Researcher: The binder covers a largely hydrophobic surface, made of a strand edge and the helices on either side, on a putative bacterial nucleic acid-binding protein with a PIN domain.

The target sequence is: MKEQIFIDTGFVVALINQRDQYHQQATELAHRFEGYPLLVIDAVLLEIGNALSRSYKQEAVEILDSFMTSDEVEVVHLIPQLFDRAFELYKKYQDKQWGLVDCISFEVMWE

The starting minibinder, our 65-residue template, is: NRERIIARMLERVHEIFKKFGIDVVGYFKRMREALEEDLDDEELEEAFEEILEELEEALEEALEN

Computed backbone of the complex, before any changes:
């Protein structure tokens, strides 16, 4: 059984934008983990859509549609209980540069 | 104390997200299971370090092929 792969916003942006400094790394990882089951949160889908809207909107539509319709992609929805747990983590570590979406990601993978 | 150990683990996880943009969910389950075991602080810290090293090695090996 293949391990589930969590997808972050930065990965998808790096895949789409050929000028991204991590484009080659993202492409290699995408090839290596081709066929693996994926895990993504809808907050990350929102970030992808916003980040790519100016120059890569068609590509964003295609990849977002693929994530939302694929049987091999699990989309975790941000419900109030998940948000509350992530926000507690966000508040607890005032000295860290973790974004709120990072905290949601920690809580999702922790489950 | 346990809070410092957990904070160090999460910082390392955040660094992996920044470096690779992805993560392998099974390793997080292993770290959660270690927290639920009857481990002392030293044993817990060693378990996290071992799991995180395995995760980082797995991702780095993916890039070399």
């Amino acid at each position: 059984m293949k391990e589930q792969i969590f997808i972050d916003t930065g990965f998808v942006v790096a895949l789409i934008n050929q000028r991204d400094q991590y484009h080659q790394q993202a492409t290699e990882l995408a090839h290596r983990f081709e066929g693996y089951p994926l895990l993504v949160i809808d907050a990350v889908l929102l970030e992808i859509g916003n980040a790519l809207s100016r120059s890569y909107k068609q590509e964003a539509v295609e990849i977002l549609d693929s994530f939302m319709t694929s049987d091999e992609v699990e989309v975790v929805h941000l419900i109030p209980q998940l948000f509350d747990r992530a926000f507690e983590l966000y508040k607890k570590y005032q000295d860290k540069q973790w974004g709120l979406v990072d905290c949601i990601s920690f809580e999702v993978m922790w489950e | 104390n346990r809070e410092r150990i957990i904070a160090r683990m999460l910082e390392r996880v955040h660094e992996i997200f920044k470096k690779f943009g992805i993560d392998v969910v099974g390793y997080f389950k292993r770290m959660r299971e270690a927290l639920e075991e009857d481990l002392d602080d030293e044993e817990l810290e060693e378990a996290f370090e071992e799991i995180l090293e395995e995760l980082e090695e797995a991702l780095e090996e993916a890039l070399e092929n």

How do they fit together?

Modeller: Every structure and binding outcome here is computed rather than measured. Binder helix 1 lies along target Trp98 and Phe106, and a short binder strand pairs with the target's edge at Phe6. Helix 2 meets target Met109 and Trp110, while helix 3 covers target Leu29 and Phe33.

Researcher: A62I: keep or toss, binding-wise?

Modeller: Either; predicted binding is about the same, so the template stays. In helix 3, isoleucine retains alanine's contacts with target Arg32 and Phe33 and also reaches Leu29, without evident benefit.

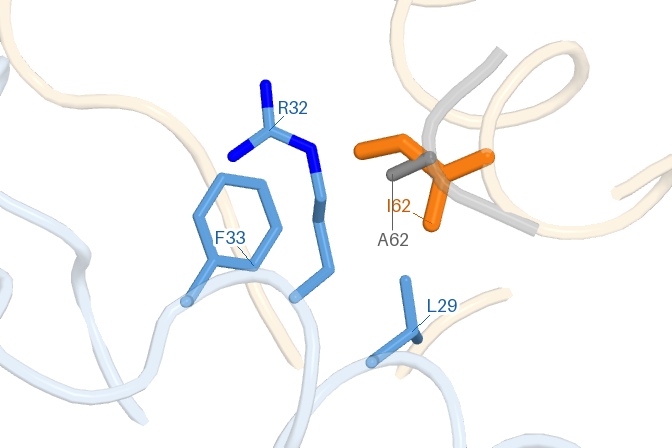
A62I beside target Leu29, Arg32 and Phe33, with the old side chain gray, the new one orange and target residues blue. Only one of the repeated predictions is pictured each time, with dashes for its possible hydrogen bonds; the text counts only contacts that most of the models share.

Researcher: Tell me whether the E11L variant gains or loses affinity.

Modeller: It loses a great deal of predicted affinity. Glu11 in helix 1 forms a salt bridge with target Lys96 and a hydrogen bond to Trp98. Leucine's side chain can make neither, which may explain why the variant has no reliable placement.

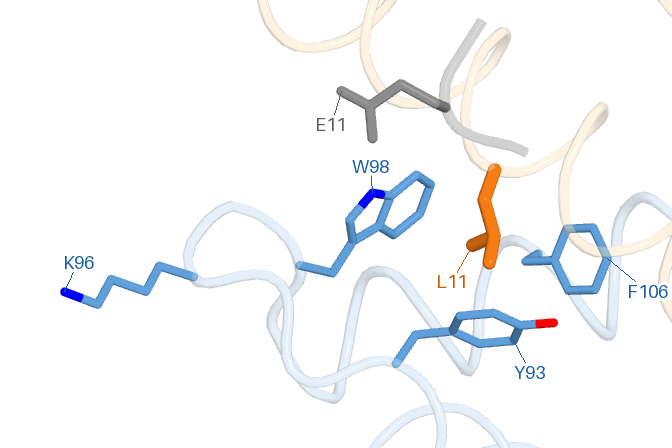
E11L with target Tyr93, Lys96, Trp98 and Phe106.

Researcher: I only have budget for variants that improve binding. Does K19E+F28R+A62E qualify?

Modeller: It doesn't; predicted binding falls sharply, and the docking is uncertain. In the template, binder Lys19 makes a backbone hydrogen bond with target Gln25, Phe28 rests against target Met109, and Ala62 against target Arg32 and Phe33. Charging the two nonpolar sites is plausibly costly, though no edit is isolated.

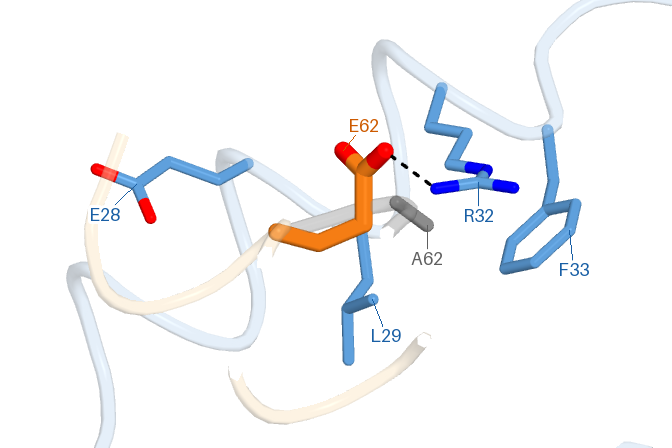
A62E with target Glu28, Leu29, Arg32 and Phe33.

Researcher: Would L10K+F20S+F28R likely compromise the binder's hold?

Modeller: Yes, severely, and the prediction offers no dependable complex. Binder Leu10 normally meets target Trp98 and Phe106, Phe20 covers target Leu29, and Phe28 covers target Met109. Charged or small polar replacements probably serve these greasy patches poorly.

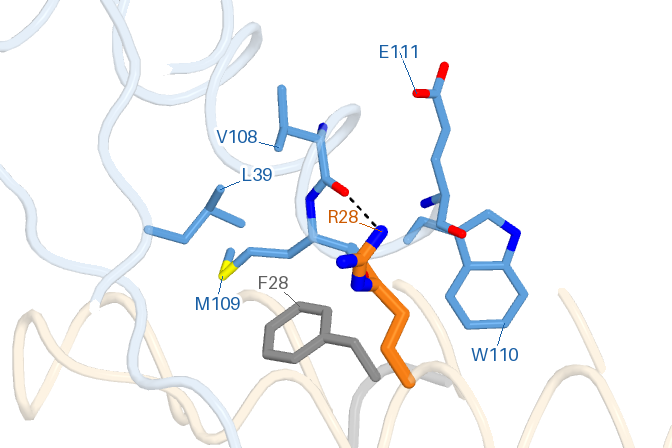
F28R with target Leu39, Val108, Met109, Trp110 and Glu111.

Researcher: Would V25H+G26Y+L63Q hurt the binder's grip?

Modeller: Yes, it is expected to weaken it. Binder Val25 and Gly26 begin helix 2 with backbone hydrogen bonds to target Gln4 and Glu3, while Leu63 touches target Gln25 and Leu29. Bulky rings might crowd the strand edge, and glutamine is less hydrophobic, but the new arrangement is too uncertain to tell.

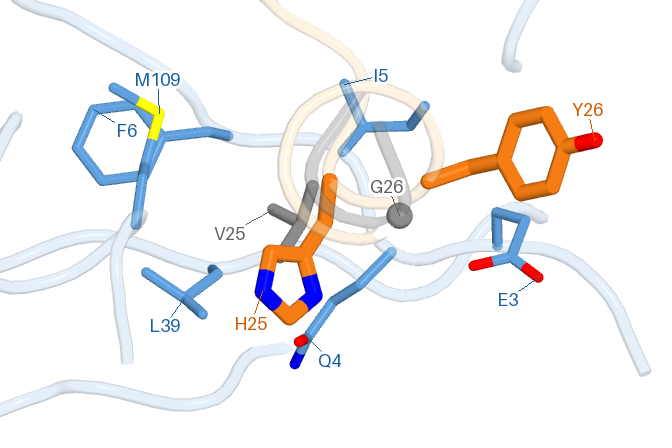
V25H+G26Y with target Glu3, Gln4, Ile5, Phe6, Leu39 and Met109.

Researcher: Keep or toss E11D+F20W+I22M?

Modeller: Either; computed binding hardly moves, and the template stands. Binder Asp11 preserves the bonds to target Lys96 and Trp98, suggesting that a shorter acid suffices. Trp20 adds target Gln25 and Met22 adds target Ile7, while binder His14 loses target Phe106.

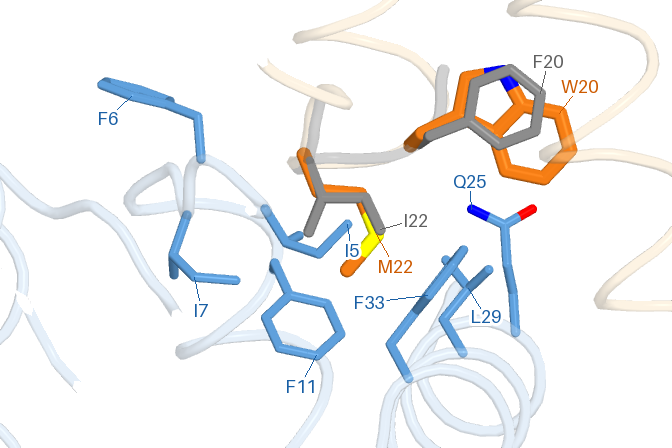
F20W+I22M with target Ile5, Phe6, Ile7, Phe11, Gln25, Leu29 and Phe33.

Researcher: Does A7G+K19R+F28M gain or lose affinity?

Modeller: It gains predicted affinity and becomes the template. In helix 1, Gly7 trades alanine's packing against target Tyr93 for a backbone hydrogen bond, and Arg19 keeps the backbone bond to target Gln25. Flexible Met28 reaches target Trp110 as well as Met109. Binder Glu3 also gains a backbone bond to target Tyr93, and Leu10 reaches target Leu89. The helices may settle more snugly, but the credit belongs to the set.

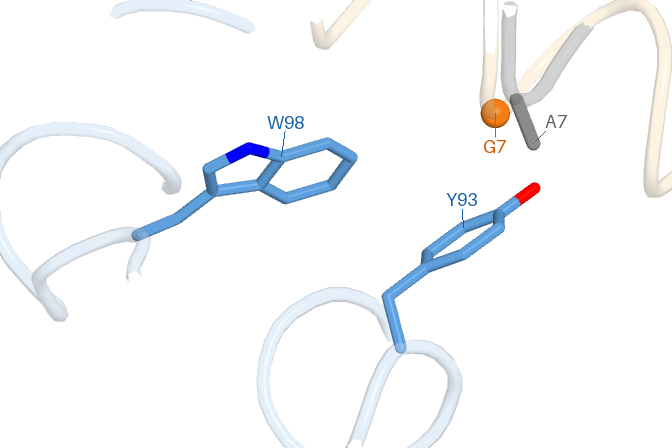
A7G with target Tyr93 and Trp98.

Researcher: Does V13W earn a place in my budget?

Modeller: It does; modelled binding goes up, and Trp13 joins the template. Like valine, it contacts target Phe106 from helix 1, but its broad ring probably covers that surface better. Nearby, binder Leu10 shifts from target Leu89 to Tyr93, Glu11 exchanges its bond to target Trp98 for a salt bridge with Lys96, and binder Phe17 gains target Asp8.

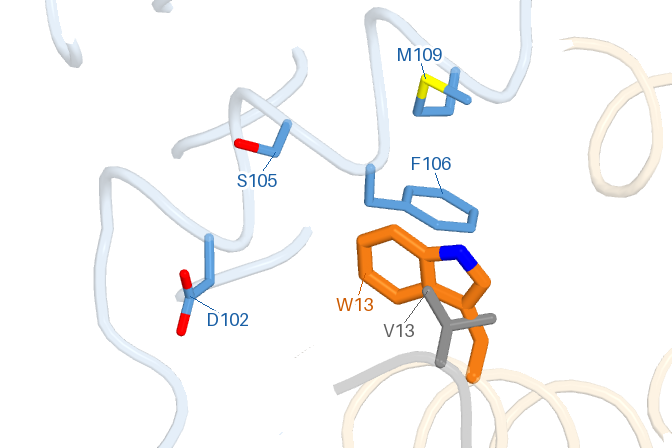
V13W with target Asp102, Ser105, Phe106 and Met109.

Researcher: Is I6M+I22E+L63Q likely to compromise the hold?

Modeller: Yes, the predicted loss is large, with no trustworthy binding position. Binder Ile22 sits on the strand among target Ile5, Phe11, Leu29 and Phe33, where burying an acid should be expensive. Ile6 only grazes target Tyr93, but replacing Leu63 beside target Leu29 could also contribute.

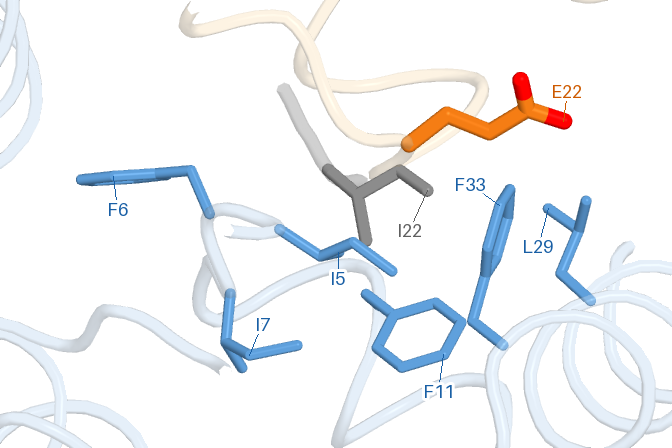
I22E with target Ile5, Phe6, Ile7, Phe11, Leu29 and Phe33.

Researcher: Would H14Y+D23I+A62I hurt the grip?

Modeller: No, it is predicted to improve it, and all three edits enter the template. Binder Tyr14 stays against target Trp98 and Asp102, though without histidine's hydrogen bond. Ile23 keeps the backbone pairing with target Phe6 and gives target Met109 a nonpolar neighbour in place of an acid. Ile62 adds target Leu29. Since A62I alone is neutral in the starting design, the gain may depend on the other edits.

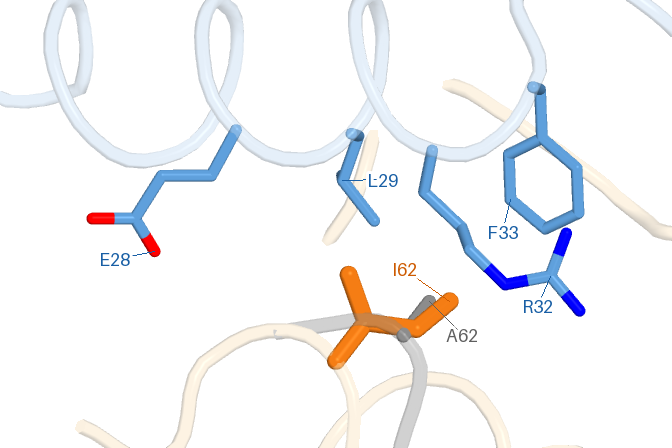
A62I with target Glu28, Leu29, Arg32 and Phe33.

Researcher: E11D+I22V+G26P: keep or toss?

Modeller: Either; expected binding is similar, so the template is unchanged. Binder Asp11 still pairs with target Lys96. The smaller Val22 holds target Ile5 and Phe11 but lets go of Leu29 and Phe33, and Pro26 rests against target Glu3 where glycine makes a backbone hydrogen bond.

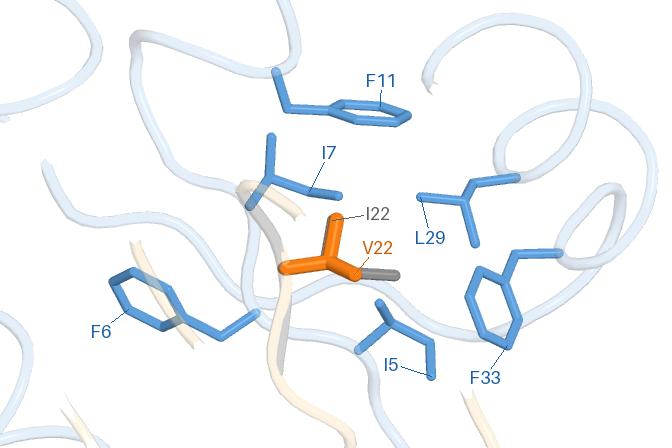
I22V with target Ile5, Phe6, Ile7, Phe11, Leu29 and Phe33.

Researcher: Tell me whether E3D+E11D+V24P gains or loses affinity.

Modeller: Neither; predicted affinity is about level, and the template stays. The shorter acids in helix 1 keep their salt bridges to target Lys92 and Lys96. On the strand, Pro24 touches target Glu3, Ile5 and Phe33 as valine does, so the chemistry seems largely preserved.

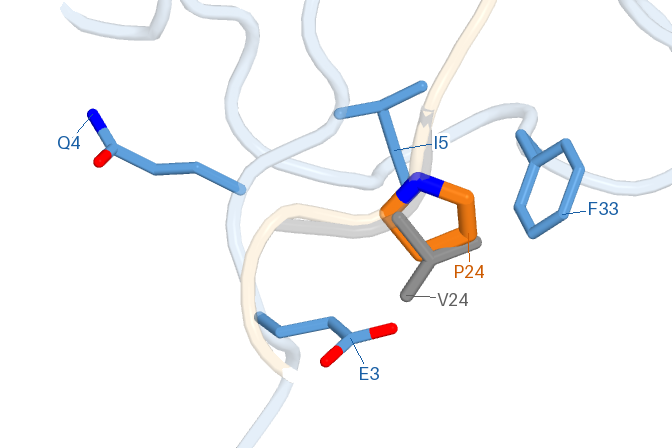
V24P with target Glu3, Gln4, Ile5 and Phe33.

Researcher: Does V24I+M28G+N65T qualify for the budget?

Modeller: It doesn't; computed binding drops steeply. Binder Met28 lies against target Phe106 and Met109, whereas glycine scarcely reaches Met109, probably leaving a gap and loosening helix 2. Ile24 also loses target Ile5. Binder position 65 has no persistent contact either way.

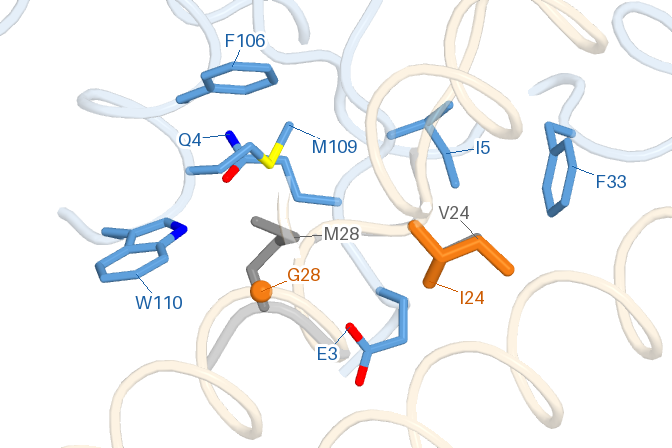
V24I+M28G with target Glu3, Gln4, Ile5, Phe33, Phe106, Met109 and Trp110.

Researcher: Would E11D+Y14L+I22V compromise the hold?

Modeller: Yes, the modelled hold is far weaker. Binder Asp11 keeps target Lys96, and Val22 again loses target Leu29 and Phe33. Both edits are tolerated alongside G26P, so suspicion falls on Y14L. Leucine still touches target Trp98 and Asp102, so the contacts don't readily explain the loss, but a flat ring may fit there better.

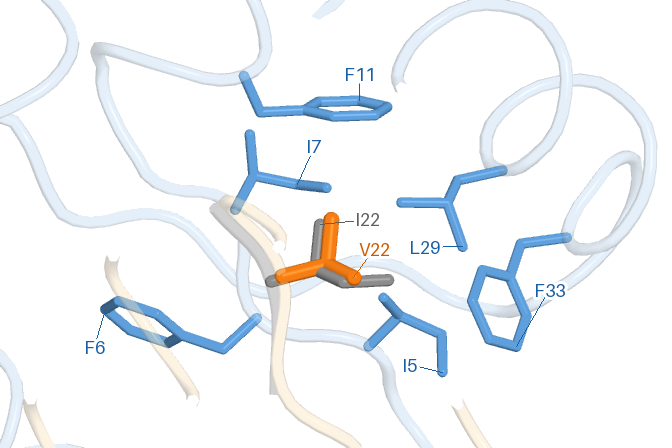
I22V among target Ile5, Phe6, Ile7, Phe11, Leu29 and Phe33.

Researcher: Would E11M+I23K+R32P hurt the grip?

Modeller: Yes, badly; the prediction finds no convincing fit. Met11 cannot form the salt bridge to target Lys96, and Lys23 puts a charge where isoleucine meets target Met109. Proline replaces binder Arg32, which lies against target Trp110, and may distort helix 2. Any of these could contribute.

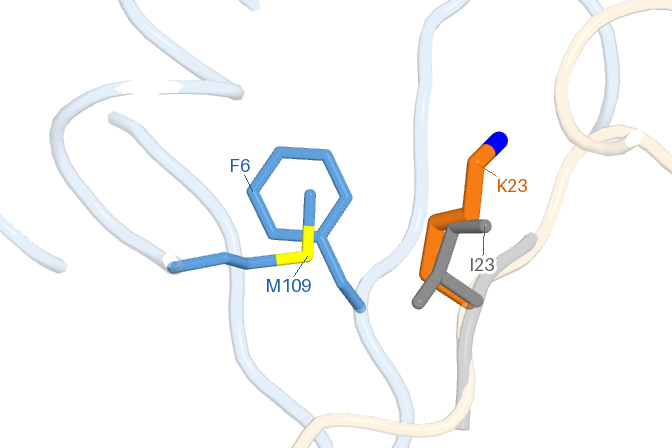
I23K with target Phe6 and Met109.

Researcher: E3D+L10V+R32K: keep or toss?

Modeller: Either; predicted binding is much the same, and the template remains. Binder Val10 loses target Tyr93 but retains Trp98 and Phe106, apparently enough hydrophobic cover. Asp3 still pairs with target Lys92, and Lys32 stays against target Trp110, adding a hydrogen bond to its backbone.

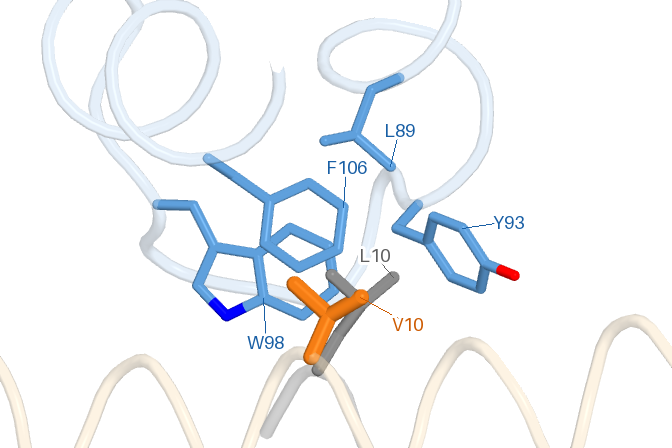
L10V with target Leu89, Tyr93, Trp98 and Phe106.

Researcher: Does M31F+I62T+L63K gain or lose affinity?

Modeller: It loses heavily in the prediction. Binder Ile62 and Leu63 together cover target Gln25, Glu28, Leu29, Arg32 and Phe33, but their polar replacements make no lasting contact. Phe31 meets target Trp110 as methionine does, so release of the end of helix 3 is the likelier cause.

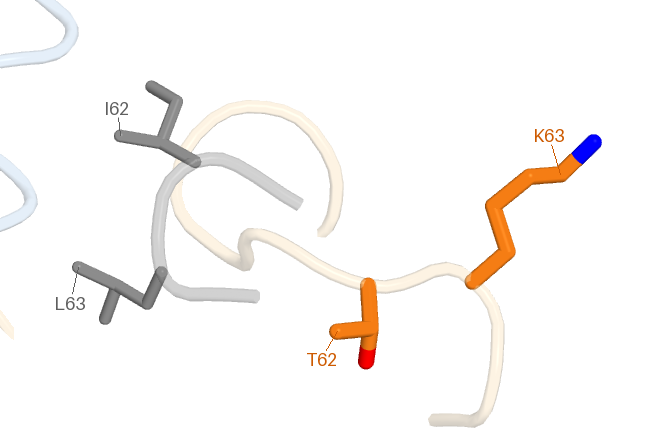
I62T+L63K, with the old binder laid onto the new pose.

Researcher: Does I22V alone make the budget?

Modeller: It doesn't; modelled binding is flat, so the template keeps isoleucine. Valine retains target Ile5 and Phe11 while giving up Leu29 and Phe33. Hydrophobic character seems to matter more here than full reach.

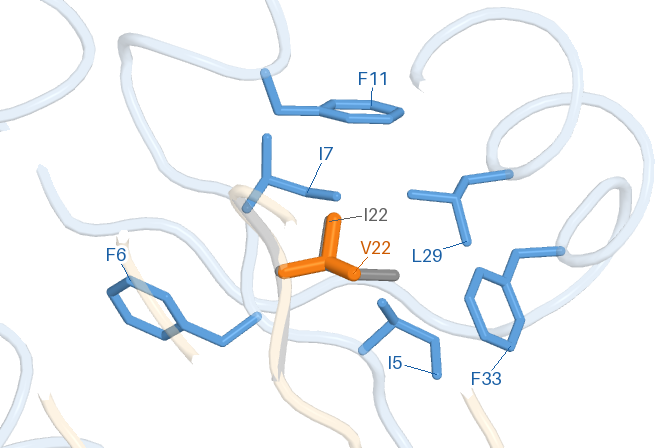
I22V beside target Ile5, Phe6, Ile7, Phe11, Leu29 and Phe33.

Researcher: Would L10P+K18R+M28R likely compromise the hold?

Modeller: Yes, predicted binding is far worse, and the binder's position is unresolved. Proline may disrupt helix 1 where Leu10 meets target Tyr93, Trp98 and Phe106. Arg28 brings charge to the site facing target Phe106 and Met109. Arg18 could in principle keep lysine's salt bridges to target Asp8 and Asp102, but the effects can't be separated.

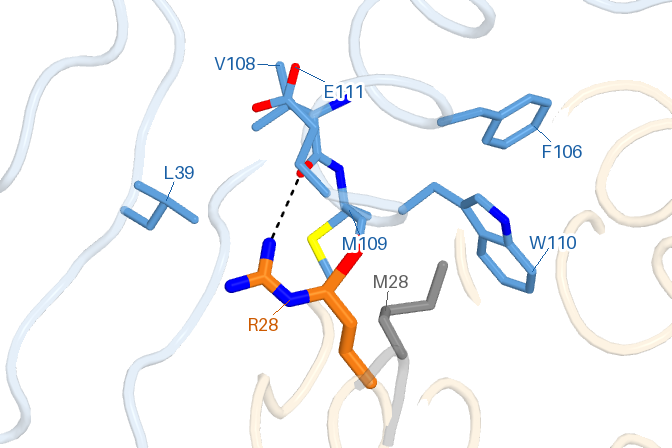
M28R with target Leu39, Phe106, Val108, Met109, Trp110 and Glu111.

Researcher: Which design comes out best overall?

Modeller: The template carrying A7G+V13W+H14Y+K19R+D23I+F28M+A62I. Its predicted binding is far better than the starting design's, and its interface is confidently modelled.

Its sequence is: NRERIIGRMLERWYEIFKRFGIIVVGYMKRMREALEEDLDDEELEEAFEEILEELEEALEEILEN

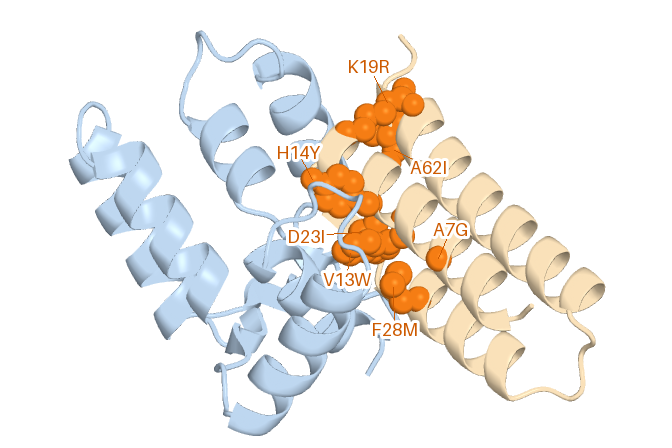
The final complex, with the target pale blue, the binder pale orange and side chains that differ from the start as orange spheres.

Researcher: What does this target want from a binder?

Modeller: The predictions favor hydrophobic cover on both sides of a paired strand. On binder helix 1, that means an aliphatic residue at 10, tryptophan at 13 against target Phe106, and probably a ring at 14 beside target Trp98, with binder Phe17 and Phe20 extending the contact. Position 11 favors an acid, long or short, facing target Lys96, and binder Glu3 and Lys18 supply further salt bridges.

Along the binder strand, they favor backbone pairing with target Phe6 and nonpolar side chains at 22 to 24, with some freedom of size at 22. Position 28 suits a substantial hydrophobic residue such as methionine against target Met109, and 62 and 63 suit nonpolar residues over target Leu29 and Phe33.

They disfavor removing the acid at binder position 11. With less certainty, since these edits come in combinations, they also disfavor charge at 10, 22 or 28, glycine at 28, polar residues at 62 and 63, and proline at helical positions 10 and 32.